# Fitting a minibinder to the strands of an aspartic protease

This site poses a problem of mixed chemistry. Its strands and adjoining loop display greasy side chains among charged ones, so a binder must cover the nonpolar patches without stranding polar groups that would otherwise face water. The target is a clan AA aspartic protease from an Actinomycetota bacterium, possibly a single domain of it, and the binder is a helical protein of 92 residues.

Target sequence: MIEGIVNNFDEPIIKLDLILSNNISKTISAIIDTGFNGYISVPINFVKESDWDFIGTEEYELANGEIVEERVFIGKIIFDGEELQVFSLTNRSIDILIGTKILKNKILKVDFLNSKVIIES

Starting binder: MKKEEALETIRRLIKIVEKFIEEHGVDAPKFKLYLKGAKMFRNKLENDDFDLDDPDDRKLKKTVVKLMKKVIEETEDEEIKEQMKEALEVFE

A model of the two together, with the target as the first chain:
């Protein structure tokens, strides 16, 4: 079971552990984004600090019609006490996103009234 | 690295990995992740889009080499081991 919060910008947040290399791990706040149909998306600076393996680029269309090309890596995380290897997109923001492929077979509860987030199996 | 030899090698690697994934199903998630990189490398070779002066293409080659080493480590088939050792000579 994972517990998190709804922040002051109405974003559902959990803590996510990134394993960037043998000697570098970071616990960071990640936004749960049910509109993101991938695993994770991380700022490129975290990936530059990592030993994550590169597996190519993917193109996607922004809401304004602009086509962008983003680099994809094999990311390492700890999620609910379990070490996982997942596809990690990169992004040009400061936000770390958790997508629906991480949430598959789980129950996500977002309580905006009490500002609580719960992820259950 | 010669394009024709590299392309034959990467196509063989992809077939071997696809068989591993099929035989192990969802129990071989690391091979699925690396397979995506191998297919990207194949596509770049097929389209004459692979360039050793491009840092990303060098990283992609390193990822493919790592996949070959993982196959050598995981397989019990001596013919496959030998094929992948020969593949490493082409790519390294």
């Amino acid at each position: 079971m994972i517990e998190g919060i709804v922040n002051n910008f109405d974003e559902p947040i959990i803590k996510l552990d990134l394993i960037l290399s043998n000697n570098i791990s970071k616990t960071i706040s990640a936004i749960i984004d049910t509109g993101f149909n991938g695993y994770i998306s991380v700022p490129i600076n975290f990936v530059k600090e990592s030993d994550w393996d590169f597996i190519g680029t993917e193109e996607y269309e922004l809401a304004n019609g602009e086509i962008v090309e983003e680099r994809v890596f094999i990311g390492k995380i700890i999620f609910d006490g379990e070490e996982l290897q997942v596809f990690s997109l990169t992004n040009r923001s400061i936000d770390i996103l958790i997508g629906t492929k991480i949430l598959k077979n789980k129950i996500l509860k977002v309580d905006f009234l009490n500002s609580k987030v719960i992820i259950e199996s | 690295m010669k394009k024709e030899e590299a392309l034959e090698t990467i196509r063989r690697l992809i077939k071997i990995v696809e068989k591993f994934i099929e035989e192990h199903g969802v129990d071989a998630p690391k091979f699925k992740l690396y397979l995506k990189g191998a297919k990207m490398f194949r596509n770049k070779l097929e389209n004459d889009d692979f360039d050793l002066d491009d840092p990303d293409d060098r990283k992609l080659k390193k990822t493919v080499v790592k996949l070959m080493k993982k196959v050598i480590e995981e397989t019990e088939d001596e013919e496959i081991k030998e094929q992948m050792k020969e593949a490493l000579e082409v790519f390294e």

Every structure and binding outcome here is a computational estimate, and none has been measured.

On the binder's helix 2, L33, Y34, K36 and M40 lie against the target's strands and loop. On helix 3, D56, K59, L60, T63 and K66 meet the target's D53, F54, I55 and R71. Each candidate mutates the best design so far, the incumbent, and is compared with it.

## Helix 3 beside the target's F54

Model output for K59L: improved binding to the target. The binder's K59 rests against target F54 but brings its positive charge close to target R71. Leucine keeps the contact with the ring and has no charge, which probably relieves that repulsion. This candidate becomes the incumbent.

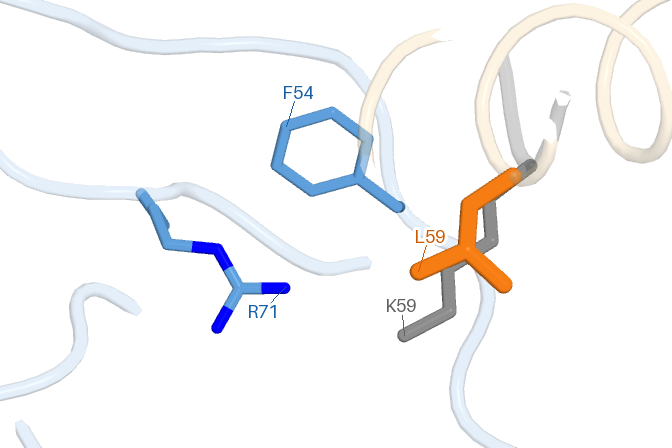
K59L beside target F54 and R71, with the old side chain in gray, the new one in orange and target residues in blue. The close-ups each come from a single predicted structure, whose polar contacts are dashed; a bond that most other predictions lack is treated as absent in the text.

## The hydrophobic strand patch and its rim

Let's talk about L33Y+Y34W+K66R. It is predicted to hurt binding badly. In the incumbent, L33 nestles against target I74, Q85 and F87, Y34 hydrogen-bonds to target D53, and K66 forms a salt bridge with the same aspartate. The candidate yields no reliable complex. Larger neighboring rings may crowd the patch, but no single mutation can be blamed.

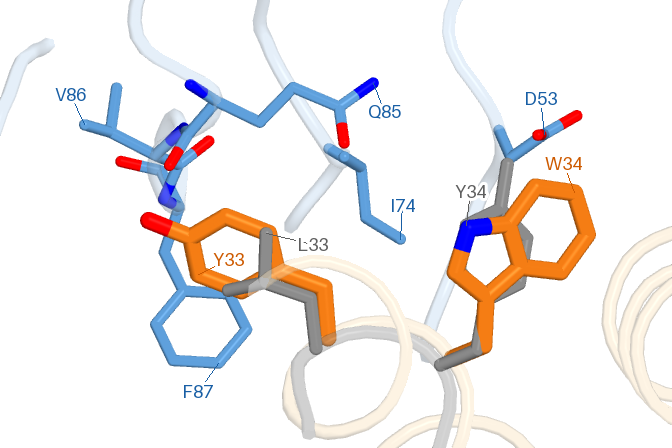
L33Y and Y34W overlaid on the earlier pose, with target D53, I74 and F87.

For predicted binding, L33R+Y34F+K36L is very harmful. Again no dependable pose emerges. Arginine puts a charge where leucine meets nonpolar side chains, phenylalanine lacks the hydroxyl that bonds to target D53, and leucine cannot replace K36's salt bridge to target E58. Any of these could contribute.

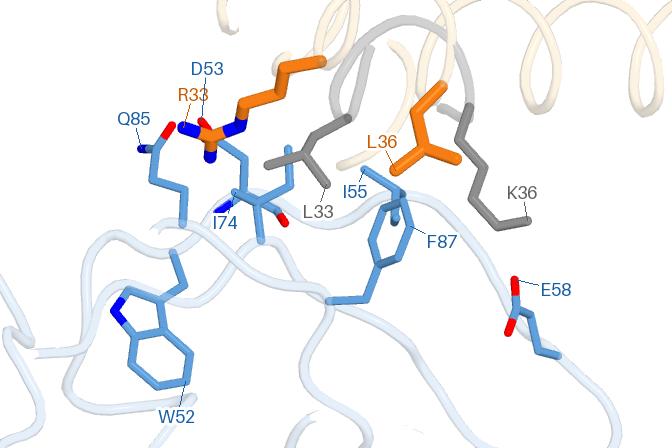
L33R and K36L overlaid on the earlier pose, with target E58, I74 and F87.

Checked in silico, K30R+L33W+K66H looks like a downgrade. The binder sits differently. Where K30 only grazes target Q85, R30 forms a salt bridge with target D51. W33 leaves target I74 and F87 for K76, E83, L84 and Q85, and H66 has a hydrogen bond to target D53 in place of the salt bridge. New contacts need not repay the ones given up.

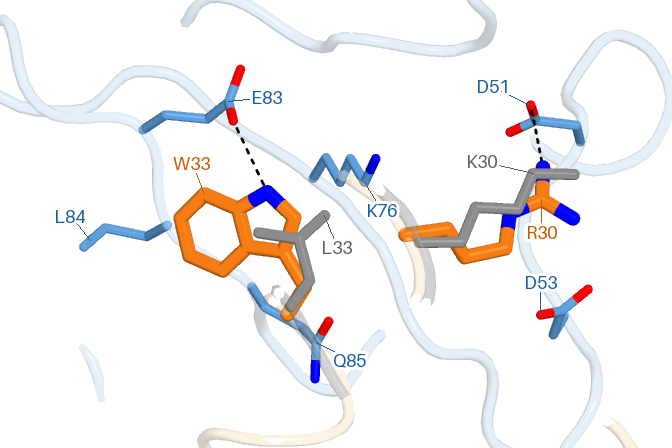
L33W and K30R with target D51, K76, E83 and Q85, the old binder overlaid on the new pose.

For L33M+L60N+K66R, predicted binding heads downward. M33 covers much the same patch as leucine, R66 keeps the bridge to target D53, and the binder's M40 gains contact with target E58. However, the polar N60 only brushes target F54 and I55, which L60 sits snugly against. That lost nonpolar contact is a plausible cause, though it is not isolated.

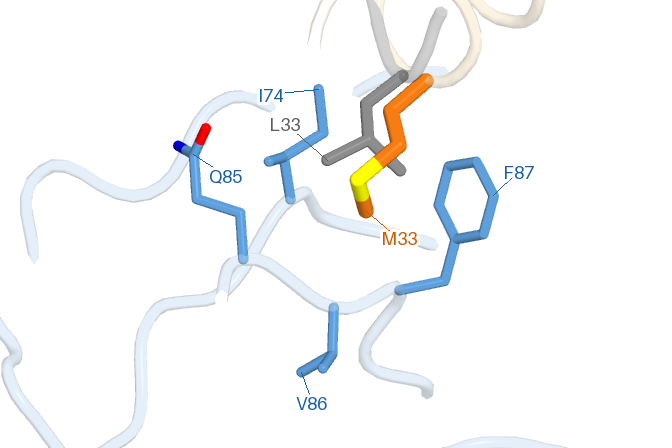
L33M with target I74, Q85, V86 and F87.

## The target's loop and R71

Once L59F+T63A is made, the binder is expected to grip far more loosely than the incumbent. No credible pose remains to inspect. Alanine removes the hydroxyl through which T63 bonds to the backbone of target F54, while phenylalanine may be too bulky for L59's place beside that residue's ring.

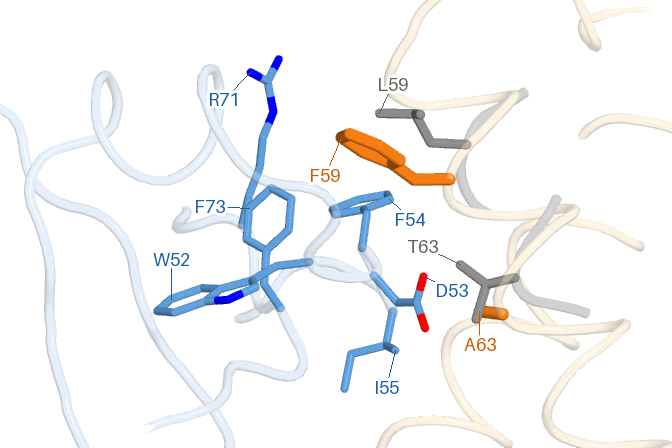
L59F and T63A overlaid on the earlier pose, with target D53, F54, I55 and R71.

Model output for D56F: impaired binding. The binder's D56 touches target F54 and forms a salt bridge with target R71. Phenylalanine cannot pair with that charge, and in a changed pose it lies among target G38, Y39, V72, F87, L89 and K101. The bridge may help hold the original placement.

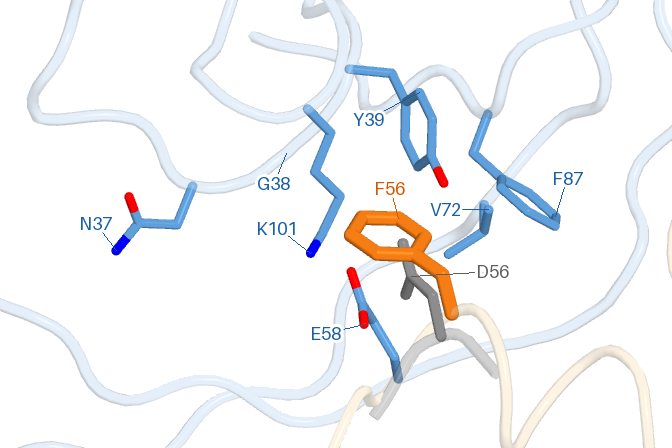
D56F with target G38, Y39, V72 and F87, the old binder overlaid on the new pose.

Now consider D56Y, which is predicted to hurt binding. The pose shifts here too, putting the ring against target G38, Y39, Y60, V72, F87 and K101. A hydroxyl is apparently no substitute for the carboxylate facing target R71.

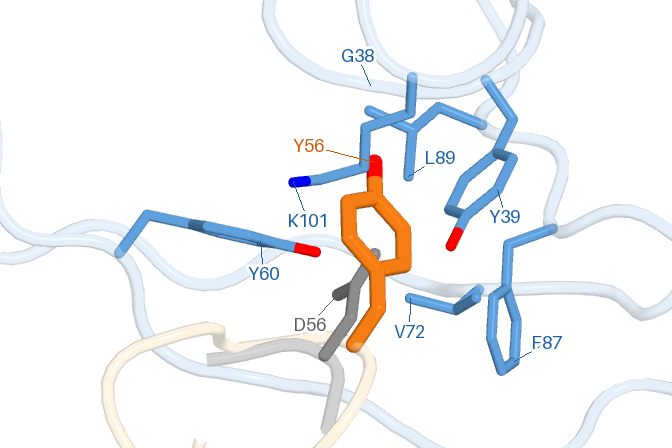
D56Y with target Y39, Y60, V72 and F87, the old binder overlaid on the new pose.

## Along the target's F54 to T57

For modelled binding, M40Y+T63Y is severely harmful. In the incumbent, M40 lies over target G56, and T63 reaches the backbone of target F54. The candidate has no trustworthy pose. Tyrosine retains a hydroxyl at 63 but holds it much farther from the helix, probably too far for the same bond. The effect of Y40 cannot be separated out.

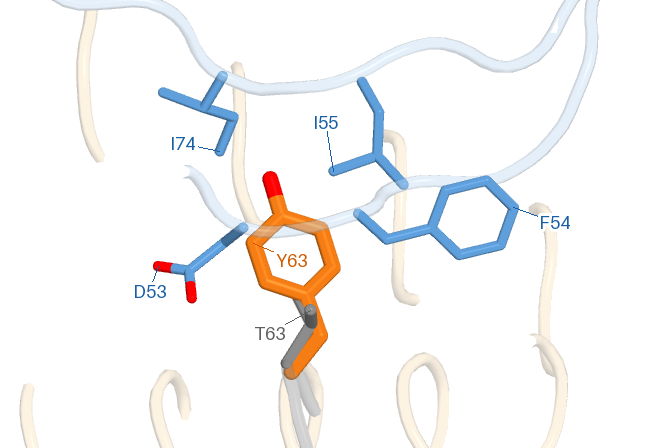
T63Y overlaid on the earlier pose, with target D53, F54 and I55.

Checked in silico, M40F+T63S+E89K looks like an upgrade. F40 extends methionine's contact with target G56 to T57. Glycine has no side chain, so it leaves backbone exposed for a flat ring to cover. S63 preserves the hydrogen bond to target F54, and position 89, on helix 4, makes no lasting contact before or after. The ring is an appealing explanation, but credit belongs to the set, and all three mutations enter the incumbent.

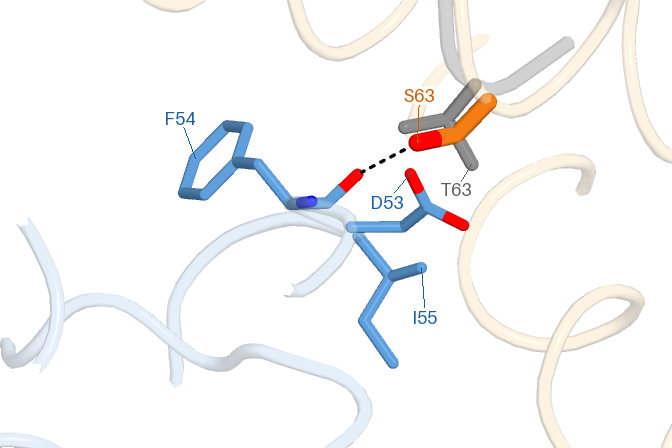
T63S with target D53, F54 and I55.

## The margins of the interface

For K30S+V65I, predicted binding heads upward. S30 skims target Q85 just as lysine does, and neither valine nor isoleucine at 65, on helix 3, steadily touches the target. The contacts do not explain the gain. Both mutations are carried forward.

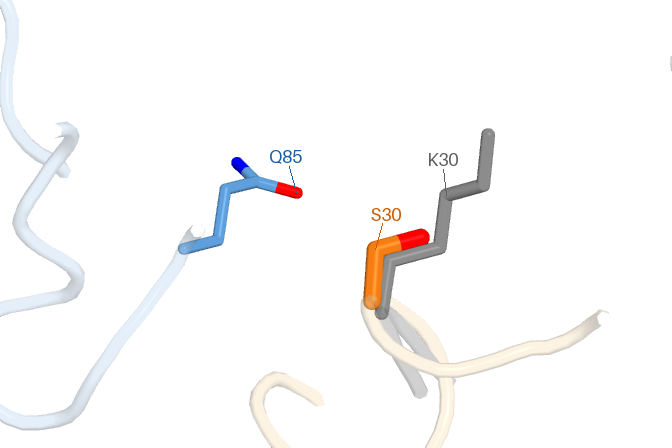
K30S with target Q85.

## Where helices 2 and 3 meet the strands

Once Y34I+K36W is made, the binder is expected to grip more loosely than the incumbent. I34 loses tyrosine's hold on target D53 and I74. In an altered pose, W36 lies against target I74, Q85 and F87, giving up lysine's contact with target I55 and its bridge to E58. Extra hydrophobic surface does not seem to compensate for these polar links.

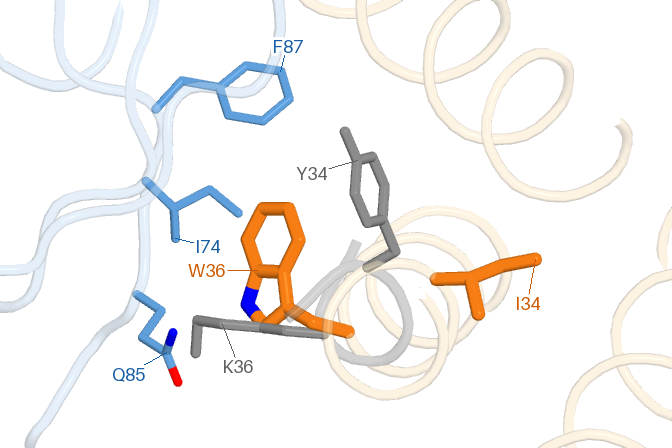
K36W and Y34I with target I74, Q85 and F87, the old binder overlaid on the new pose.

Model output for K36R+F40E+D56Y: greatly impaired binding. R36 hydrogen-bonds to the backbone of target I55 and T57 but no longer pairs with E58. E40 touches target G56 and loses T57. Y56 stays beside target F54 and R71, without a salt bridge. D56Y is unfavorable alone in an earlier design, and the other changes may deepen the loss.

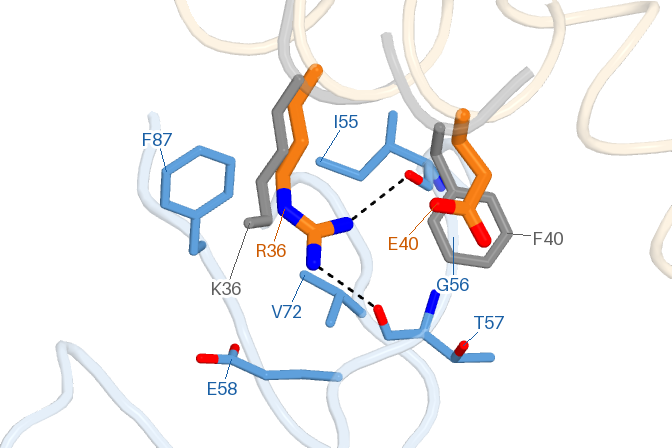
K36R and F40E with target I55, G56, T57 and E58.

Let's talk about L60M. It is predicted to hurt binding. Methionine touches target F54 and I55 just as leucine does, so the contacts offer no explanation. Perhaps the branched, less flexible leucine fits this spot better.

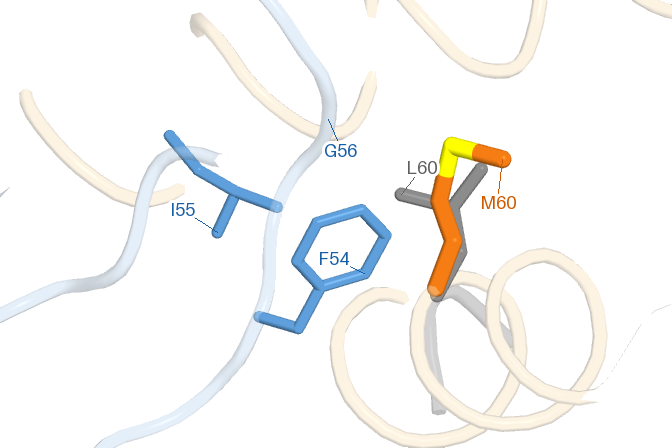
L60M with target F54, I55 and G56.

For predicted binding, L33I+F40S is highly detrimental. I33 retains target I74, Q85 and F87 but misses V86. S40 gains a hydrogen bond to the backbone of target I55 while uncovering G56 and T57. Losing the ring's coverage may matter most, although isoleucine's different branching could also cost something.

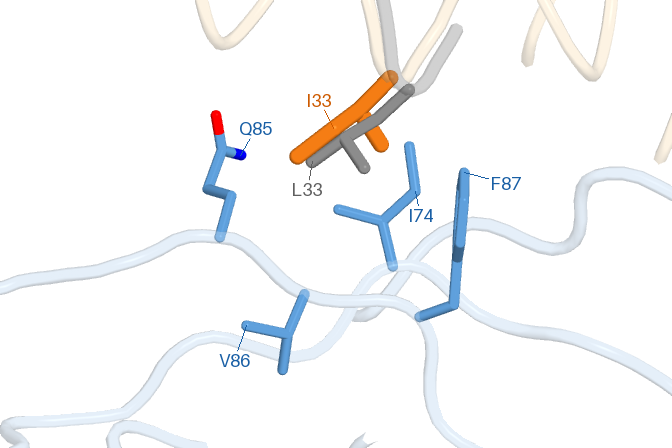
L33I with target I74, Q85, V86 and F87.

Checked in silico, K36R+F40Y+L60A looks like a major downgrade. No convincing complex forms. Arginine changes the geometry of the charge facing target E58, tyrosine adds a hydroxyl to the ring over target G56 and T57, and alanine is probably too short to replace L60 against target F54 and I55. Their separate effects are unknown.

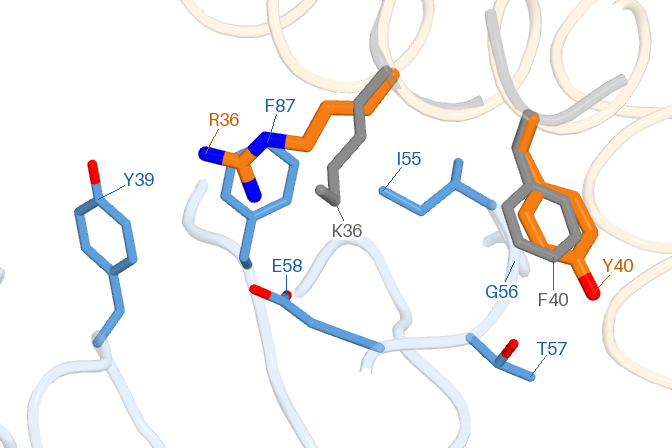
K36R and F40Y overlaid on the earlier pose, with target G56, T57, E58 and F87.

## What this target wants

The best design carries K30S+M40F+K59L+T63S+V65I+E89K. It has a confidently modelled interface and is predicted to bind far better than the starting binder.

Final sequence: MKKEEALETIRRLIKIVEKFIEEHGVDAPSFKLYLKGAKFFRNKLENDDFDLDDPDDRLLKKSVIKLMKKVIEETEDEEIKEQMKEALKVFE

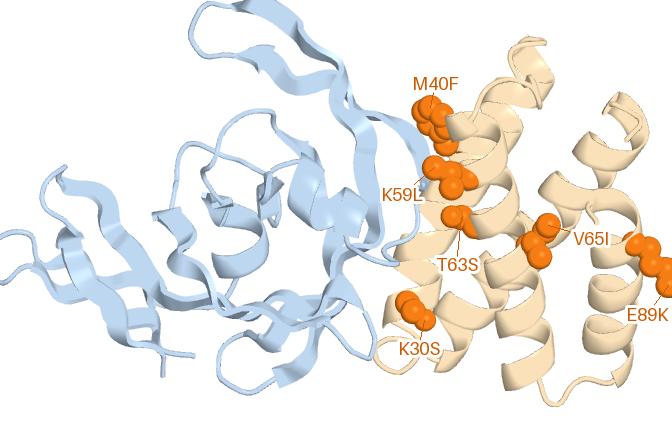
The final complex, with the target in pale blue, the binder in pale orange and side chains that differ from the start as orange spheres.

The predictions favor a nonpolar center: binder L33 on target I74, Q85, V86 and F87, F40 over target G56 and T57, L59 against target F54, and L60 against target F54 and I55. Around it they favor matched polar partners: binder K36 for target E58, D56 for target R71, Y34 and K66 for target D53, and a short hydroxyl side chain at 63 for the backbone of target F54.

They argue against a positive charge at 59, aromatic rings at 56 and even the mild swap to methionine at 60. Less certainly, because the mutations come in groups, they discourage bulky or charged residues at 33, small or acidic ones at 40, and losing the polar groups at 34, 36 and 63. Overall, the predictions favor refining the nonpolar fit while keeping the existing salt bridges and hydrogen bonds.